# Design review: a minibinder for a flavin reductase family protein

Target, a flavin reductase family protein: MPIVLIGADVDGRANFTTIAYCAIVQKKPAMIAVSLYKEHHTCKGIRKNKTFSVNIPSEKLVVQTDHCGLVSGKNTDKSKVFKVFYGKLKTAPMIFECPINLECALVKTVKLDEEDLFVGLIKESYAEDRFLTNGVPDIKKIRPLVYATKTSSYFSIGRFVAKAYEIGKKYKK

Starting binder: GYDVILDLDVPDDIAKRIIAEMEKIVPGMKDGESRSFILDLSEPRKVAVNVILDTGKTIKLSAKLYTLLKHN

Co-folded model of the target and the binder:
Amino acid sequence: MPIVLIGADVDGRANFTTIAYCAIVQKKPAMIAVSLYKEHHTCKGIRKNKTFSVNIPSEKLVVQTDHCGLVSGKNTDKSKVFKVFYGKLKTAPMIFECPINLECALVKTVKLDEEDLFVGLIKESYAEDRFLTNGVPDIKKIRPLVYATKTSSYFSIGRFVAKAYEIGKKYKK
Amino acid sequence: GYDVILDLDVPDDIAKRIIAEMEKIVPGMKDGESRSFILDLSEPRKVAVNVILDTGKTIKLSAKLYTLLKHN
């Protein structure tokens, strides 16, 4: 599963937590859903401010990414792990060191048993220029982390396999 | 003034614009404070800037060139 860092201001400080439960859920307008344990410190900021960020770490950030999954922002000042910047939403801290940042306004909260699912409208998407090819995010340059839950392991993206909407035409019954 | 530490990976003309904007922001900052701003270049390009005022009157500037992605 792809790994992301969720950012929110909590008690006057930027806070970040690492999750694997993240998906784009609508294209127009663009919306993303993130699932967090309902007791996470980050949830406090999302509910209060109605904002959050989704930050995509490169593999070189694996130590910092895992650290933010191990410790609570209640006990550790996570605002010092990364350089932070803000965009249009004054309460959605974004991670400077991440290749891609999504600035989100909260649209809906779905309460599950142990988790809250936060659906956000993506207000702005920031991509650092060195990770683009022809103006488009290049996954080979970004090198995001993939998490294998049963082995508690991080992996990088593998090789190109096929072009979508073409390779499937080769299927025969 | 301030002693300025630059961690900028941007062209020189953009660096000069960043410093000019930083000079407007720093007088309002407290020791240990971090602030950010965005400098618009040409659509859809932007520069995100992080400014840290450290004790002893040192300013750390960090900047990155960003492109706003189109949502499809």

All structures and binding effects described here were predicted by computation, not measured in a laboratory.

## The binder's third and fourth strands and adjoining loop

The Y66F variant showed better predicted binding and became the current lead. In the binder's fourth strand, Tyr66 had lain against target Phe85, Tyr126, Ala127 and Glu128 and hydrogen-bonded to the backbone of Phe96. Phe66 kept only the Tyr126 contact, while binder Lys64 reached target Phe85 and binder Asn50 reached target Lys83. Removing the hydroxyl may have let these neighbours settle more favourably.

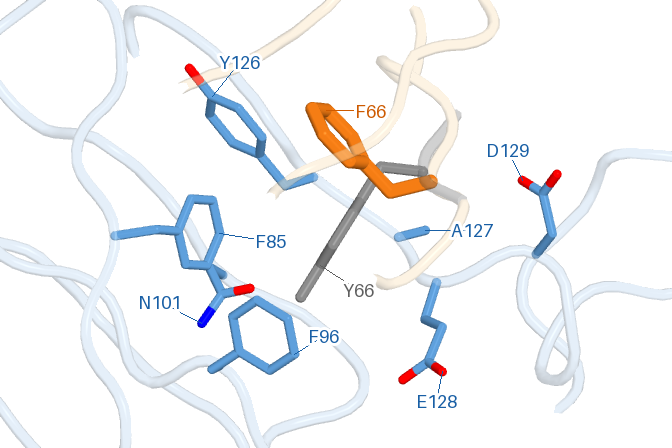
Y66F near target Phe85, Phe96 and Tyr126, with the old side chain gray, the new one orange and target residues blue. These views use one predicted model apiece and draw its polar contacts as dashes; the text goes by what most predictions agree on, which may be fewer bonds.

The binder was next altered by L53E, and its modelled grip loosened greatly. Neither side chain at this third-strand position made steady contact with the target. Binder Ser36 shifted its backbone hydrogen bond from target Tyr86 to Val84, and binder Lys64 left target Phe85. Direct contacts do not explain the loss, though replacing leucine with a charge could have disturbed the binder's own packing.

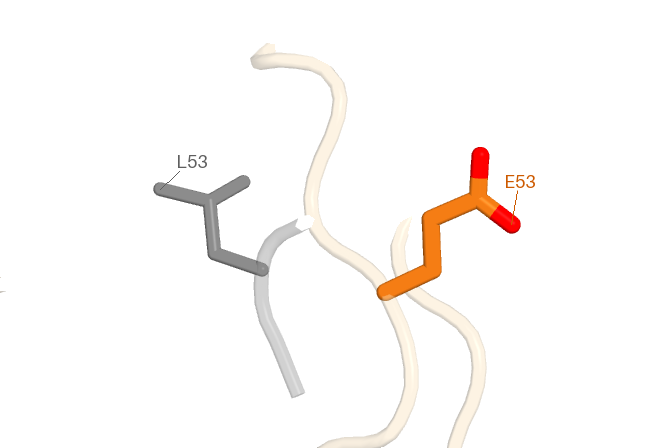
L53E, with no target residue near enough to be drawn.

With L69S engineered in, the binder was expected to be a far looser partner. Leu69, in the loop after the fourth strand, had paired its backbone with target Ser125 and nestled against Ser125, Ala127 and Pro137. The variant could not be placed reliably on the target. Small, polar serine probably left this largely nonpolar patch uncovered.

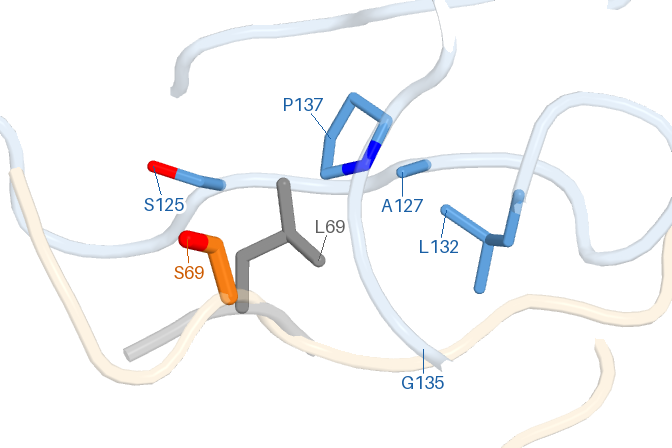
L69S beside target Ser125, Ala127 and Pro137.

The computed outcome of L65Y was no real change in binding, so the current lead kept Leu65. Both residues at this fourth-strand position touched target Asp129 and made a backbone-to-backbone hydrogen bond with it. That bond needs no particular side chain, which may be why the ring made little difference.

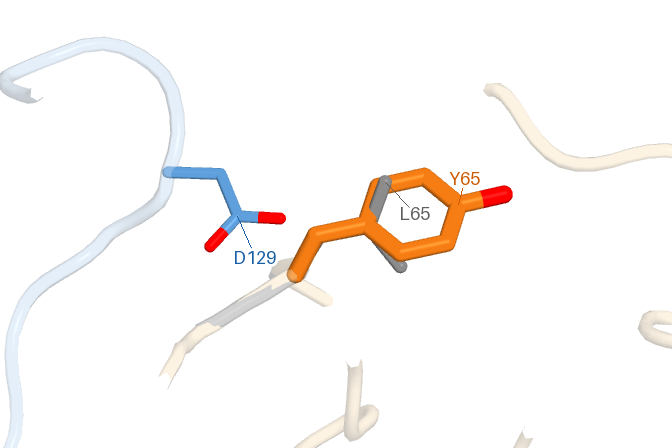
L65Y beside target Asp129.

## Around target Asp129 and Phe85

With R45L, A48S, T67S and L68F together, predicted association deteriorated sharply. In the current lead, binder Arg45 formed a salt bridge with target Asp129, and binder Ala48 rested on target Phe85. Binder Thr67 hydrogen-bonded to target Ala127 and Asp129, and binder Leu68 lay against target Tyr126. No dependable bound arrangement emerged for the variant, and the loss could not be assigned to any one substitution.

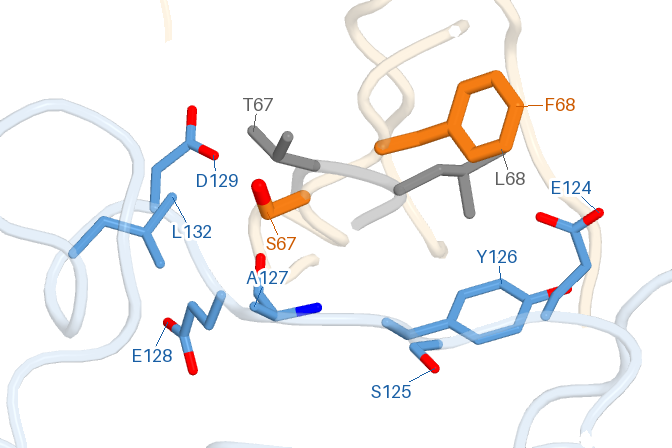
T67S and L68F near target Tyr126, Ala127 and Asp129, with the variant laid onto the earlier design's pose.

With R45M alone in place, the modelled target was engaged far worse than by the current lead. Neutral methionine at this third-strand position could not form the salt bridge to target Asp129 and found no lasting contact. Binder Thr67 also lost its hydrogen bonds to Asp129, suggesting that the charge pair steadied a small polar network.

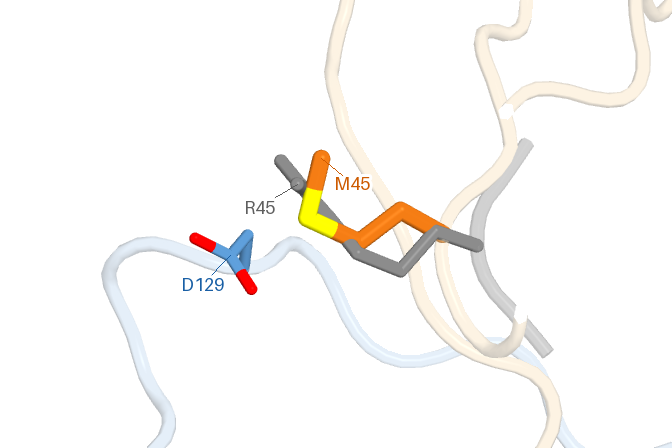
R45M near target Asp129.

The K64Y variant showed much poorer predicted binding. From the fourth strand, Lys64 had stretched along target Phe85, Phe96 and Glu128 and hydrogen-bonded to the backbones of Phe96 and Cys98. With tyrosine, the binder's position became uncertain. A broad, rigid ring probably could not follow the path of a slender chain with a charged tip.

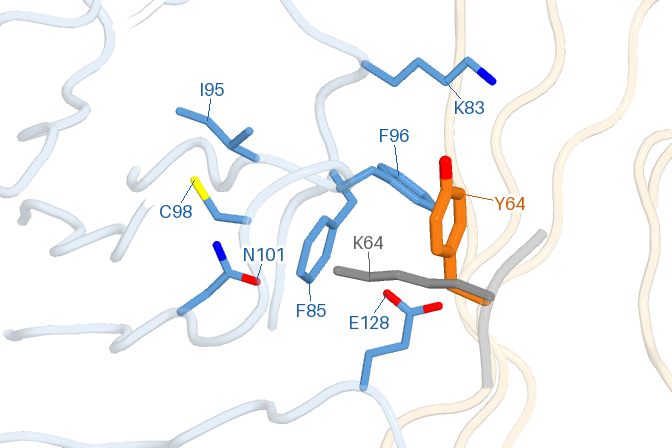
K64Y among target Phe85, Phe96, Cys98 and Glu128.

The binder was then altered by S36F, which greatly loosened its computed grip. Ser36, in the second strand, had touched target Phe85 and hydrogen-bonded to the backbone of Tyr86. Phe36 still touched Phe85 but had no hydroxyl for that bond, and binder Asn50 lost its own bond to the target Val84 backbone. The ring may have crowded a close approach between the proteins.

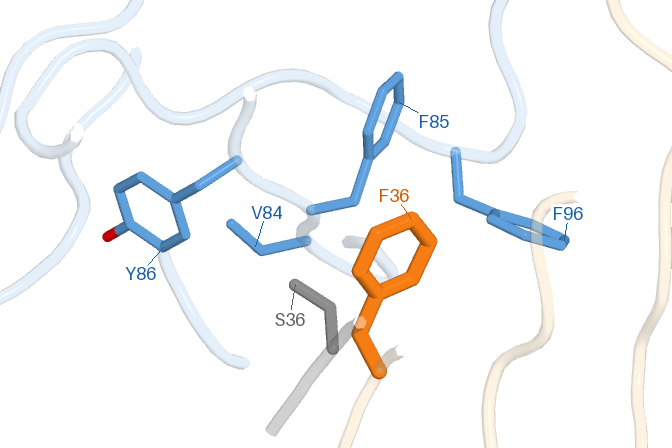
S36F beside target Val84, Phe85 and Tyr86.

With R45K introduced, the target was predicted to find the binder a looser partner, and Arg45 stayed. Lysine preserved the salt bridge and also leaned against target Asp129, so the contacts do not explain the decline. The loss was smaller than with methionine, consistent with positive charge mattering here.

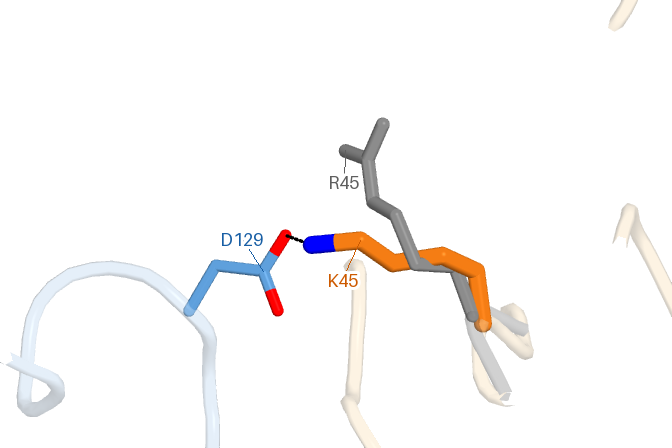
R45K beside target Asp129.

## The binder's C-terminal loop

The outcome of L69I was a loss of predicted binding, milder than with serine. Isoleucine kept the backbone pairing with target Ser125 and the contacts with Ala127 and Pro137, but no longer packed against Ser125. Both substitutions suggest that this patch favoured nonpolar bulk in leucine's shape, branching farther from the backbone.

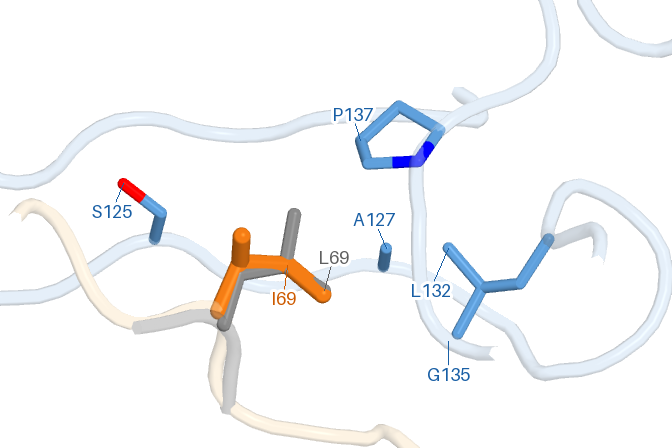
L69I beside target Ser125, Ala127 and Pro137.

With H71W, modelled association seemed to hold, and the current lead was retained. His71, near the binder's end, had touched target Ala30 and Ile122 and hydrogen-bonded to the Ile122 backbone. Tryptophan kept both packing contacts, added target Ile24 and hydrogen-bonded to Ser125 instead. The extra contact brought no evident benefit.

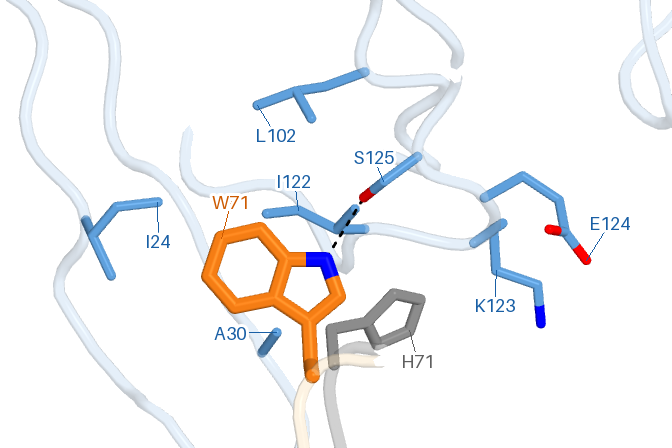
H71W among target Ile24, Ala30, Ile122 and Ser125.

## The Phe96 patch and the target stretch from Ile122 to Asp129

With K64Q in place, the target was predicted to be engaged worse than by the current lead. Glutamine kept the contacts with target Phe96 and Glu128 and added a hydrogen bond to Glu128, but lost Phe85 and the Cys98 backbone. Binder Asn50 and Ser62 also parted from target Lys83. A flexible polar chain seemed to suit this site better than tyrosine, while still lacking lysine's reach and charge.

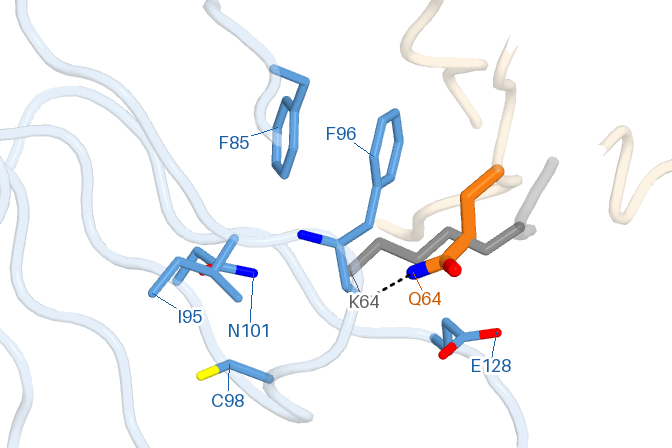
K64Q among target Phe85, Phe96, Cys98 and Glu128.

The variant combining D7E, A48V, N50Y and A63I showed better predicted binding and became the current lead. In the third strand, Val48 extended alanine's contact with target Phe85 to include Phe96. Tyr50 lay against target Lys83 and Phe96 as asparagine had, but gave up the hydrogen bond to Val84. Glu7, in a loop, preserved the salt bridge to target Lys83, and fourth-strand Ile63, like alanine, only grazed Phe96.

Elsewhere, binder Ile38 reached target Tyr126, and binder Ser36 lost its bond to target Tyr86. Binder Lys64 traded target Phe85 and Cys98 for a salt bridge with Glu128, close to the like charge of Arg130. Fuller coverage of the target's two phenylalanines may have outweighed the lost hydrogen bonds, but no substitution was tested alone.

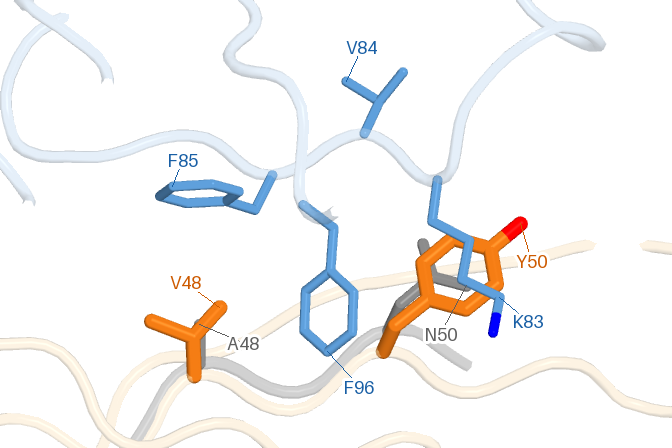
N50Y and A48V against target Lys83, Val84, Phe85 and Phe96.

The binder was altered by H71Q, and its expected grip stayed about as it was, so His71 remained. Glutamine kept target Ala30 and the hydrogen bond to the Ile122 backbone, but shed histidine's packing against Ile122, Lys123 and Glu124 and its bond to Ser125. With tryptophan also neutral, this position appeared tolerant.

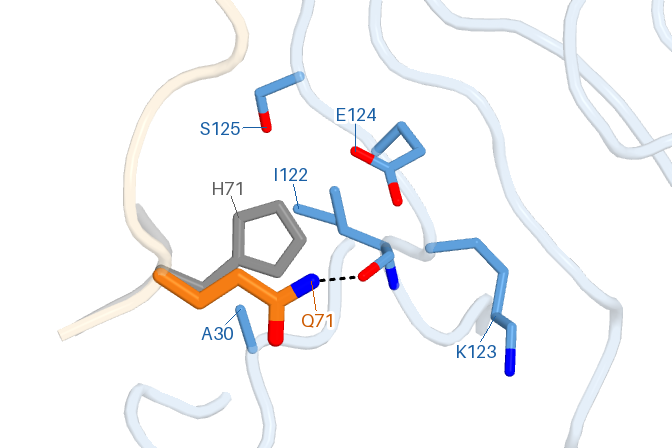
H71Q near target Ala30, Ile122 and Ser125.

When R45K was engineered into this newer lead, it gave an essentially unchanged partner in the prediction and was not carried forward. The salt bridge to target Asp129 persisted, although the backbone of binder Thr67 lost its bond to that residue. Lysine's earlier penalty may therefore have depended on the surrounding sequence.

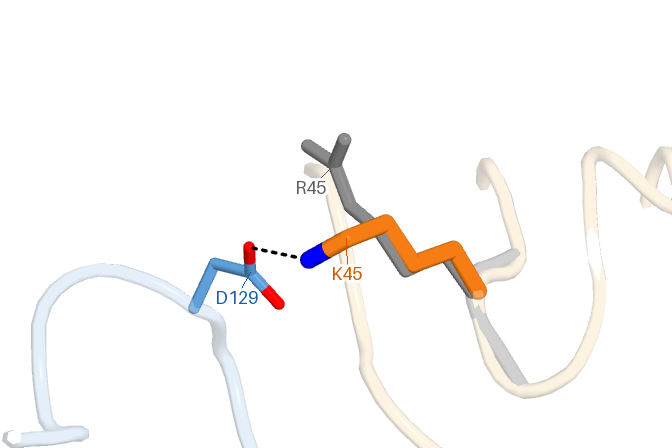
R45K next to target Asp129.

The outcome of F66V was a gain in predicted binding, and this variant became the current lead. Phe66 had by then been touching target Phe85, Tyr126, Ala127 and Glu128, whereas valine touched only Ala127. Binder Lys64 regained target Phe85 and the Cys98 backbone, giving up its salt bridge to Glu128 and moving away from Arg130. Binder Ser36 recovered its bond to target Tyr86. As with Y66F, trimming this side chain seemed to make room for Lys64, and valine's preference for strands may also have helped.

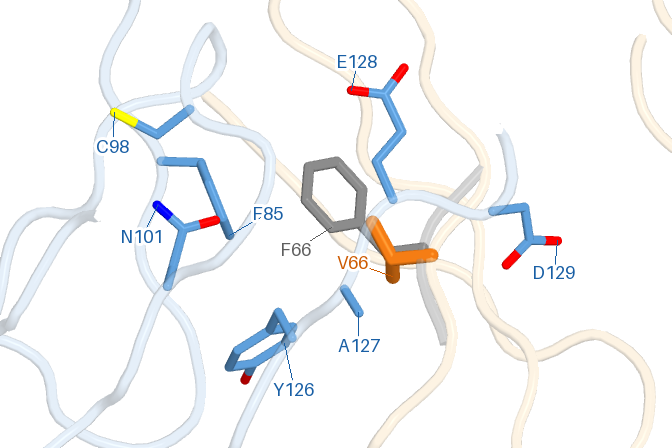
F66V near target Phe85, Tyr126, Ala127 and Glu128.

## What the target wants

The best design overall carried D7E, A48V, N50Y, A63I and Y66V relative to the start. It was predicted to bind far better, with a confidently modelled interface.

Final binder: GYDVILELDVPDDIAKRIIAEMEKIVPGMKDGESRSFILDLSEPRKVVVYVILDTGKTIKLSIKLVTLLKHN

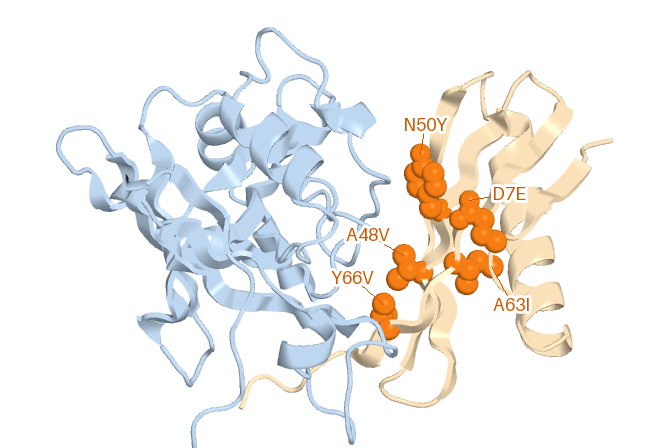
The final complex, with the target pale blue, the binder pale orange and side chains that differ from the start as orange spheres.

The predictions favour a binder whose backbone at positions 65, 67 and 69 pairs with target Asp129, Ala127 and Ser125. Along that edge, they favour leucine at 69 against target Ala127 and Pro137, and a positive charge at 45, most reliably arginine, joining binder Thr67 at target Asp129.

Over target Phe85 and Phe96, the preferred binder residues were a long, flexible lysine at 64, a compact nonpolar residue at 66 and a small hydrogen-bonding serine at 36. Val48 and Tyr50 covered the same patch, though they were supported only as part of a group. Positions 65 and 71 tolerated the replacements tried.

The predictions argue against aromatic rings at 36 or 64, a neutral residue at 45, a small polar or β-branched residue at 69, and glutamate at 53, even though that position made no steady target contact. More contacts from a single side chain did not reliably improve a design, and its effect on its neighbours often seemed to matter as much.